Target, the probable transcription termination protein NusA: MARDFTTETMRLLTLFENITNVPVRDCFLDNGVVYYIVEENKARLAIGKDGVSIKNAEKIIGKKIKIYEYSPDLEKFVKNLIPQTKEIKIIKNDENIVQIKVSKNDKGFVIGRGGEKIKIYKEILKRIHNVVDLQVK

Starting design, a 77-residue minibinder: SSSLSDAEVDALVAEFERAEPDVAASLKRWVARLAPSVTKEEFLELMRGRLRYLRDYPPIVQEAILAYYEREFEAAR

The two are predicted to dock like this:
């Protein structure tokens, strides 16, 4: 299915930047949730103290919001997406594949029910760093 | 490739700006923030990423938007 690369998604990005004053690198909509990849060192500002800023943005935009912080460094970006990450291995064999190790107790949380969370992480890694696969050990 | 004259670029972008004034204003601010911070090559890569959101526009309009904001980027450096 084609991604949400539409003018509607651009309007969502624009609205978020106007509300929060935080620059956004990428934005997509999936299953009623708007995912914002904000510029490096701006995630805290976008969330606000006690989540006040993101809750205000959700109210105005009318959709649930998730915020992740961009990094030009793939390993740092993986840790920004998945703080549970203990070890990272990057395989560059014609394709970028990221392998992460998490604790046994965190594995289900990172994958999510029916793989819902790992699907989102894979999509973000593909969009931002051209990663073709994410593997959780 | 930019085969469009500057006048053709300006006309197409003016039409885009009338259709999407908030998006156009945001792009202008975004370019201004980037201009002191990135190389031209980095700007073009980032701008092409943004243009993916405008895939429902004809390719010639997308080309015009890229050409227009490249000029804005150079002017703001």
């Amino acid at each position: 299915m084609a991604r949400d690369f539409t003018t509607e998604t651009m309007r969502l990005l624009t609205l978020f930047e106007n509300i929060t004053n935080v620059p956004v690198r990428d934005c997509f909509l999936d299953n009623g949730v708007v995912y914002y990849i904000v510029e490096e060192n701006k995630a805290r500002l976008a969330i606000g103290k006690d989540g006040v800023s993101i809750k205000n943005a959700e109210k105005i935009i009318g959709k649930k919001i998730k915020i992740y912080e961009y990094s030009p460094d793939l390993e740092k970006f993986v840790k920004n997406l998945i703080p549970q990450t203990k070890e990272i291995k990057i395989i560059k064999n014609d394709e970028n594949i990221v392998q992460i190790k998490v604790s046994k107790n965190d594995k289900g949380f990172v994958i999510g029910r029916g793989g819902e969370k790992i699907k989102i992480y894979k999509e973000i890694l593909k969009r931002i760093h051209n990663v073709v696969d994410l593997q959780v050990k | 490739s930019s085969s469009l004259s500057d006048a053709e670029v300006d006309a197409l972008v003016a039409e885009f700006e009338r259709a999407e004034p908030d998006v156009a204003a945001s792009l202008k601010r975004w370019v201004a923030r980037l201009a002191p911070s990135v190389t031209k090559e980095e700007f073009l890569e980032l701008m092409r990423g943004r243009l993916r959101y405008l895939r429902d526009y004809p390719p010639i309009v997308q080309e015009a938007i890229l050409a227009y904001y490249e000029r804005e980027f150079e002017a703001a450096r």

The site on NusA centers on a helix bearing hydrophobic M10 among polar and charged neighbors, including T7, T9, R11, T14 and E17. Nearby, a strand supplies R25, D26 and C27, while loops add R3, F5, P23, V24 and E39.

Every structure and binding outcome here is computed, not measured. Each step alters the parent, meaning the best design so far. The first parent is the starting design, which has no reliable pose on NusA.

## Step 1: Position 53

In a word, the prediction for Y53H is worse. A smaller, more polar ring replaces tyrosine on the binder's third helix. Neither version docks convincingly, so no contacts explain the result, and the starting design stays.

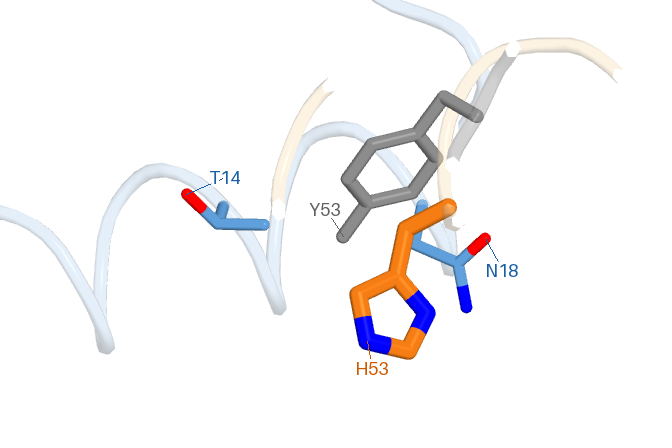
Y53H near target T14 and N18, with the old binder overlaid on the new pose, the old side chain gray, the new one orange and target residues blue. In every panel, a dashed line is a polar contact in that particular model; some don't hold up in repeat predictions, and the text doesn't count them.

## Step 2: Positions 26, 54 and 56

Under S26T/L54V/D56T, predicted affinity goes down. The substitutions put beta-branched side chains in the binder's second helix, third helix and a loop. Helices generally disfavor such residues, but without a trustworthy pose that explanation is a guess.

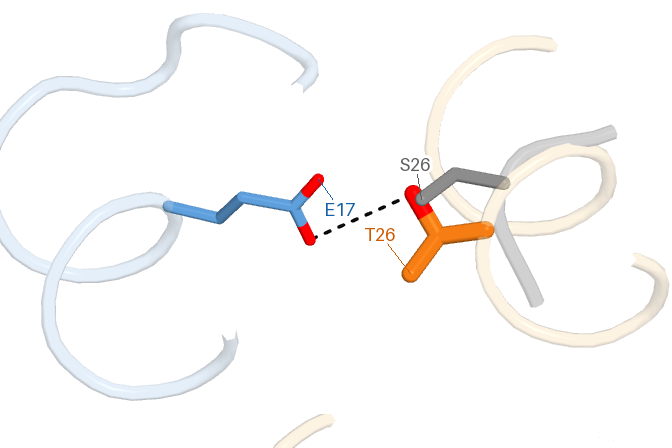
S26T near target E17, with the old binder overlaid on the new pose.

## Step 3: Positions 33, 52 and 53

With R33P/R52N/Y53L, modeled binding suffers. The binder loses two positive charges and an aromatic ring, and proline may disrupt its second helix. Its placement remains uncertain, as does the cause.

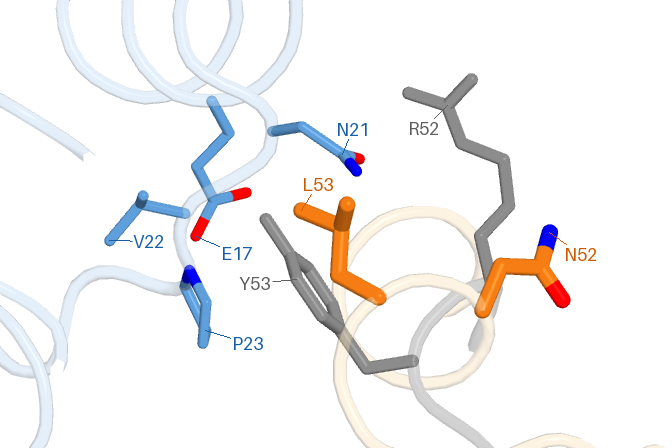
Y53L and R52N in an overlay near target E17, N21, V22 and P23.

## Step 4: Position 29

R29H: a worse binder, by prediction. A long, positive side chain on the second helix becomes shorter and mostly neutral. There is still no dependable pose to interpret, and the parent is unchanged.

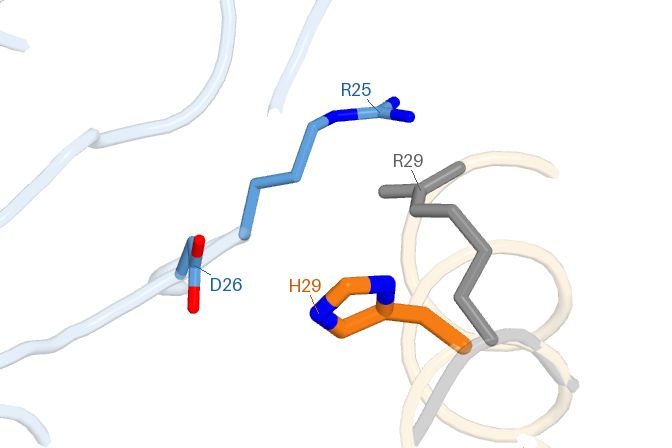
R29H in an overlay near target R25 and D26.

## Step 5: Positions 46 and 53

Modeling suggests that with L46Q/Y53H the binder gains affinity. A credible pose appears, with both third-helix substitutions facing NusA. Binder H53 rests against target F5 and M10, hydrogen-bonds to T9 and D26, and forms a backbone-to-backbone hydrogen bond with T7. Histidine seems suited to this mixed patch, offering both a flat ring and polar nitrogens.

Binder Q46 only grazes target R25 and E39, yet Y53H alone loses in step 1. L46Q therefore matters alongside the histidine, though its light contacts don't show why. Both carry forward.

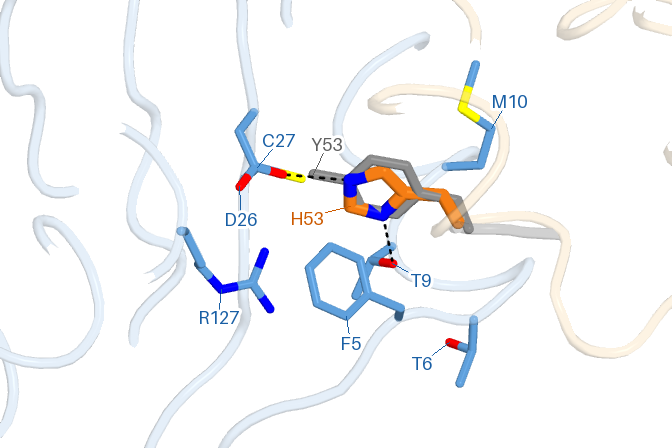
Y53H among target F5, T9, M10, D26 and their neighbors.

## Step 6: Position 20

The one-word forecast for E20D is worse. In the parent, loop residue E20 forms a salt bridge with target R11. Aspartate keeps the charge, but the pose becomes uncertain, suggesting that glutamate's extra reach matters.

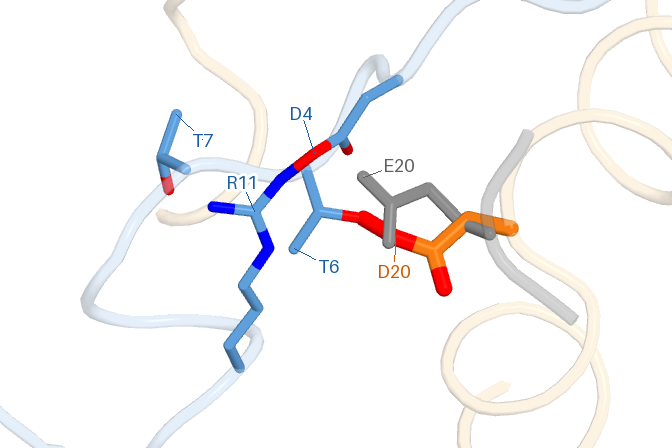
E20D with target D4, T6, T7 and R11.

## Step 7: Positions 20 and 53

Under E20N/H53Q, computed affinity drops sharply, and no clear pose survives. Asparagine removes the charge that pairs with target R11. Glutamine can still hydrogen-bond but lacks the ring that lies against target F5 and M10. Either loss could be responsible.

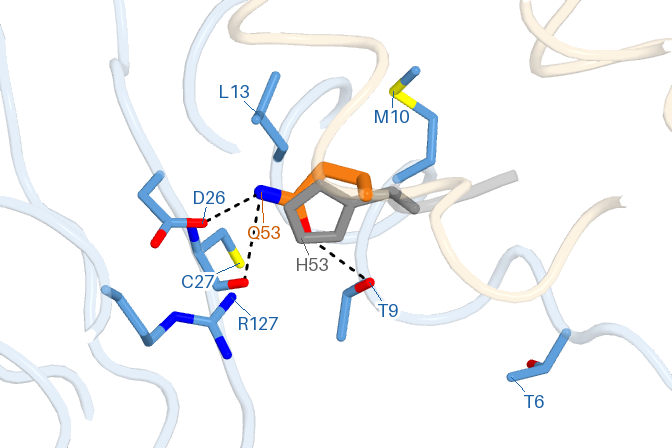
H53Q with target T9, M10, D26 and nearby residues.

## Step 8: Positions 20 and 29

As for E20K/R29I, predicted binding suffers badly. Lysine puts a positive charge opposite target R11, and isoleucine cannot reproduce the hydrogen bond from binder R29 to target N18. Both may contribute to the loss of a defined pose.

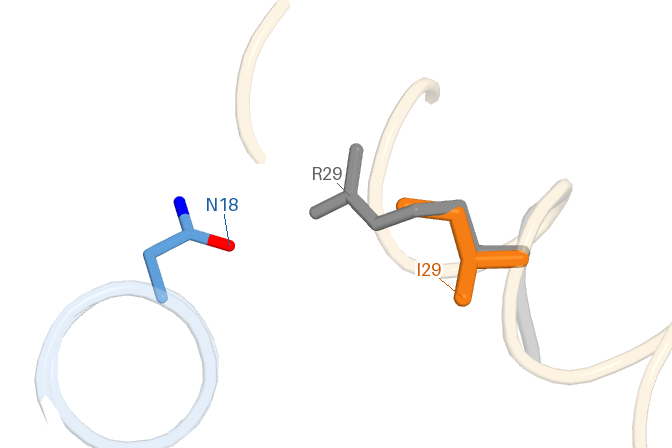
R29I near target N18, with the variant laid onto the parent's pose.

## Step 9: Position 54

L54I: a much worse binder in the model. The parent's L54, on the third helix, nestles against target M10, while the variant cannot be placed reliably. Isoleucine is the same size but branches closer to the backbone, so shape probably matters here as well as hydrophobicity.

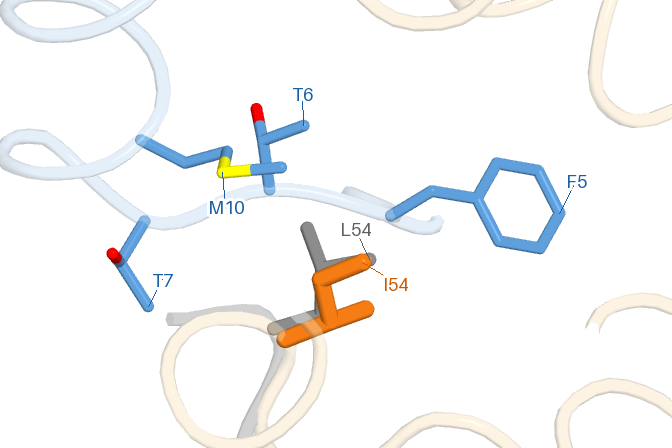
L54I with target F5, T6, T7 and M10.

## Step 10: Positions 23 and 49

Modeling suggests that V23I/G49I raises affinity. On the binder's second helix, I23 keeps valine's contacts with target M10 and R11 using a slightly larger side chain. On the third, I49 leans against target D26, where glycine has no lasting contact. Fuller packing or a steadier helix could explain the gain, and the pair joins the parent.

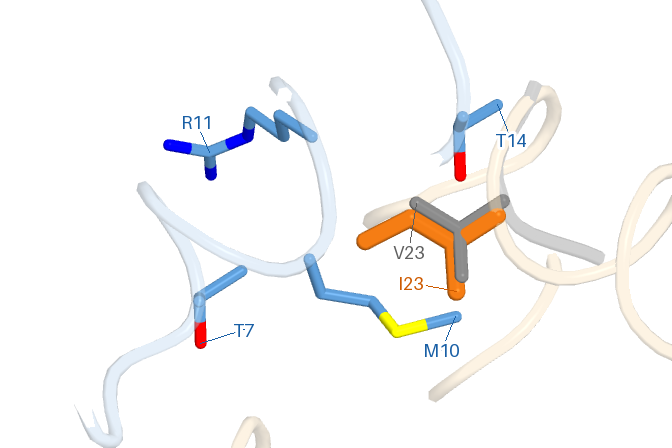
V23I with target T7, M10, R11 and T14.

## Step 11: Positions 49, 52 and 53

Summed up briefly, I49D/R52F/H53L is predicted to be far worse, with no dependable pose. Aspartate brings a like charge toward target D26, phenylalanine replaces the arginine lying against target F5, and leucine's side chain cannot hydrogen-bond to target T9 or D26. Their separate effects are unknown.

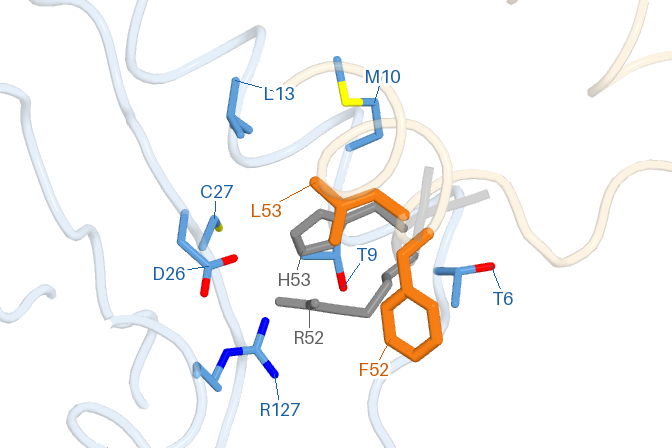
H53L and R52F near target T9, M10, D26 and R127.

## Step 12: Positions 22, 40 and 52

Under D22L/K40H/R52K, expected affinity goes up. Binder L22, on the second helix, brushes target T14 as aspartate does, and now N18 too. On the third helix, K52 preserves arginine's packing against target F5, while position 40 has no persistent contact either way.

Elsewhere, binder H53 loses touch with target C27, and binder D56 with target T6 and T7. The contacts don't readily explain the gain, but all three substitutions are kept.

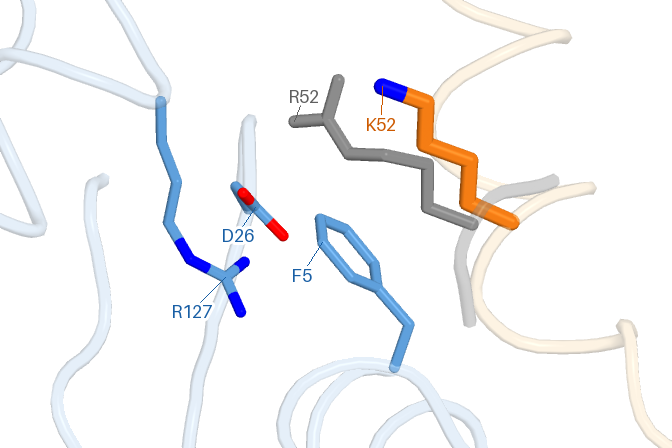
R52K with target F5, D26 and R127.

## Step 13: Positions 49, 52 and 53 revisited

With I49F/K52I/H53Q, modeled binding suffers heavily and the pose is no longer clear. A bulky ring replaces the isoleucine beside target D26, and a shorter, branched chain replaces the lysine on target F5. H53Q recurs from step 7, making it a suspect, though neither step isolates it.

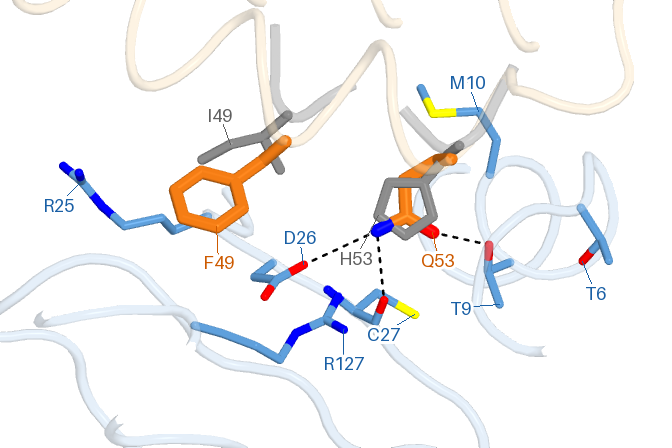
H53Q and I49F near target T9, M10, R25 and D26.

## Step 14: Positions 3, 27 and 55

S3D/L27M/R55G: a better predicted binder. The binder's loop position 3 has no regular partner on NusA before or after, and second-helix M27 skims target M10 much as leucine does. Loop residue G55 gives up arginine's packing against target F5. Nothing in these contacts accounts for the improvement, and the trio carries forward together.

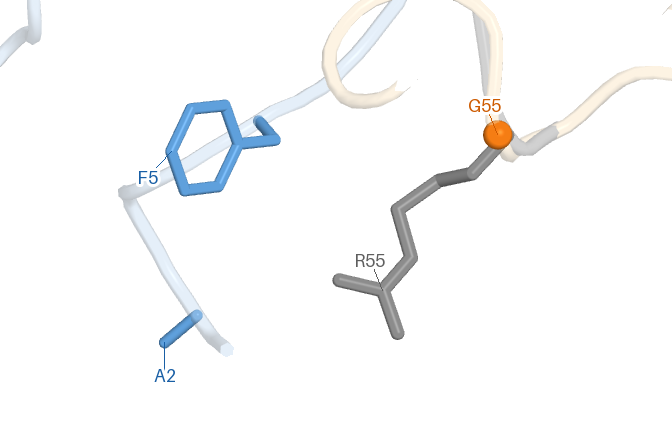
R55G with target A2 and F5.

## Step 15: Position 30

Modeling suggests that with W30M the binder gains affinity. Neither side chain makes sustained contact with NusA, but neighbors on the second helix change partners. Binder I23 trades target R11 for T14, and binder R29 swaps its hydrogen bond to target N18 for a salt bridge with E17. Perhaps the slimmer methionine lets the helix settle differently. This variant becomes the parent.

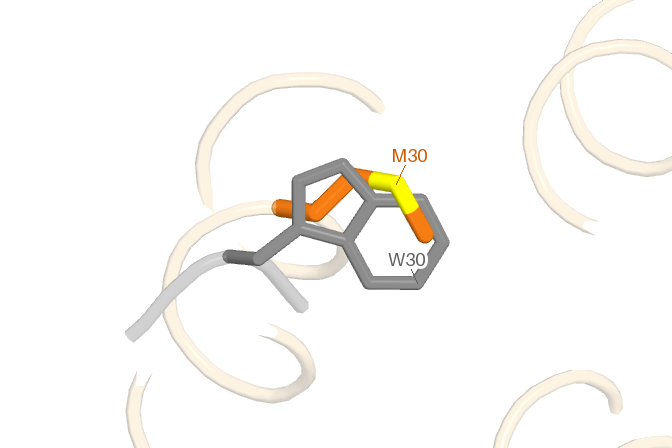
W30M, with no target residue close enough to draw.

## Step 16: Positions 29 and 67

The short verdict on R29A/A67R is far worse predicted binding. Alanine removes the salt bridge to target E17, while position 67, on the fourth helix, engages NusA in neither form.

Binder I23, R33 and Q46 also lose their packing against target T14, P23 and R25, respectively. A new bridge from binder E45 to target R25, and contact between binder H53 and target C27, do not compensate. R29A is the likelier cause, though it is untested alone.

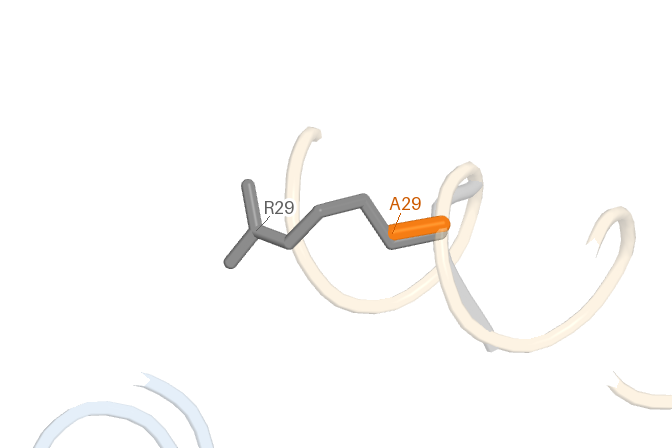
R29A in an overlay, with no target residue close enough to draw.

## Step 17: Position 50

Under R50E, computed affinity plunges. The parent's R50 reaches from the third helix to lie against target M10, form a salt bridge with E17 and hydrogen-bond to the backbone of V24. Glutamate cannot donate that bond and probably repels target E17. The variant has no convincing pose.

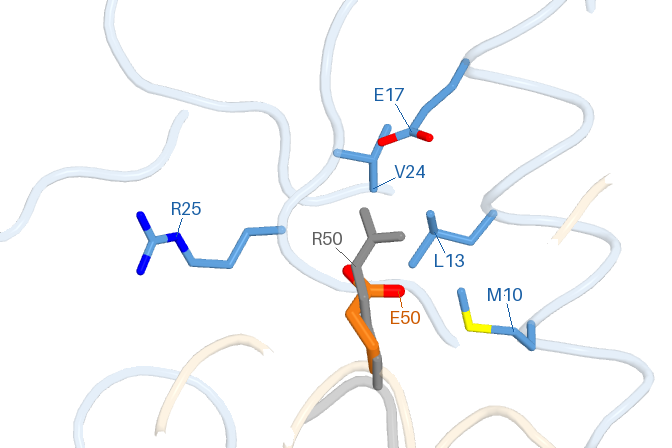
R50E laid onto the parent's pose, near target M10, E17 and V24.

## Step 18: Positions 50 and 52

When it comes to R50F/K52R, predicted binding suffers severely and placement becomes uncertain. Phenylalanine might cover target M10, but it cannot replace arginine's polar bonds to E17 and V24. Since binder R52 sits against target F5 in earlier parents, suspicion falls mainly on R50F.

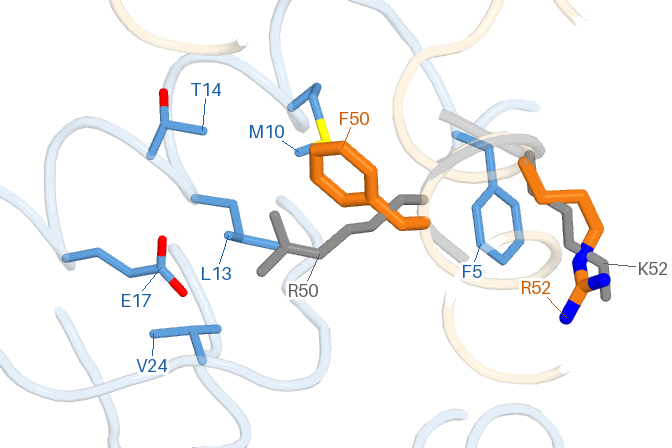
R50F and K52R laid onto the parent's pose, near target F5, M10, E17 and V24.

## Step 19: Positions 29, 53 and 56

R29H/H53Y/D56Q: a far worse binder by prediction, without a reliable pose. The substitutions remove the charges behind binder R29's bridge to target E17 and binder D56's bridge to target R3. Tyrosine may also be too large to reproduce histidine's bonds to target T9 and D26. The parent stays.

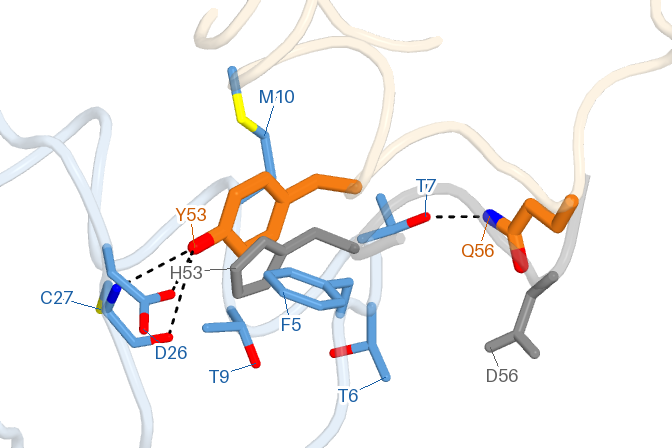
H53Y and D56Q near target F5, T7, T9, M10 and D26.

## What NusA wants from a binder

The best design comes from step 15 and carries S3D/D22L/V23I/L27M/W30M/K40H/L46Q/G49I/R52K/Y53H/R55G. Its interface is confidently modeled, and its predicted binding is far better than the starting design's.

Final sequence: SSDLSDAEVDALVAEFERAEPLIAASMKRMVARLAPSVTHEEFLEQMRIRLKHLGDYPPIVQEAILAYYEREFEAAR

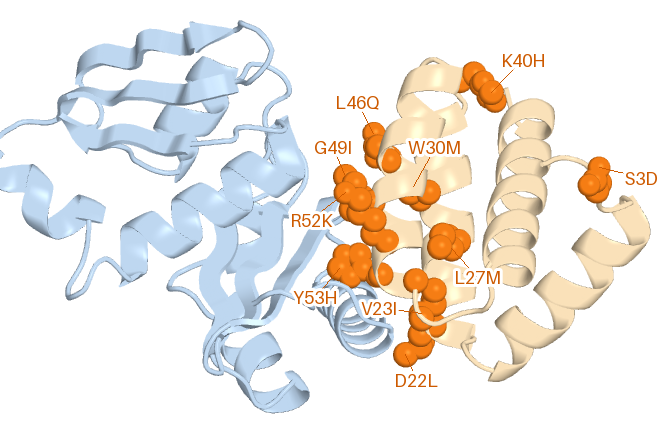
The final complex, with NusA pale blue, the binder pale orange and side chains that differ from the start shown as orange spheres.

The predictions favor a binder that surrounds target M10 while satisfying the polar groups beside it. On the third helix, that means arginine at 50 for target E17 and the V24 backbone, leucine at 54 for M10, and histidine at 53 for F5, T9 and D26, accompanied by glutamine at 46. Binder I23 and I49 extend the packing, and lysine or arginine at 52 lies against target F5. Away from direct contact, methionine is preferred to tryptophan at 30.

Around this center, the favored design matches charges: binder E20 with target R11, R29 with target E17, R33 with target E39, and D56 with target R3. Binder S26 adds a hydrogen bond to target E17.

The clearest predicted liabilities are reversing the charge at binder position 50, putting isoleucine at 54 and shortening the acid at 20. Once a pose is established, every variant replacing binder H53 or R29 also fares far worse, though always with other substitutions present, so the predictions favor keeping both.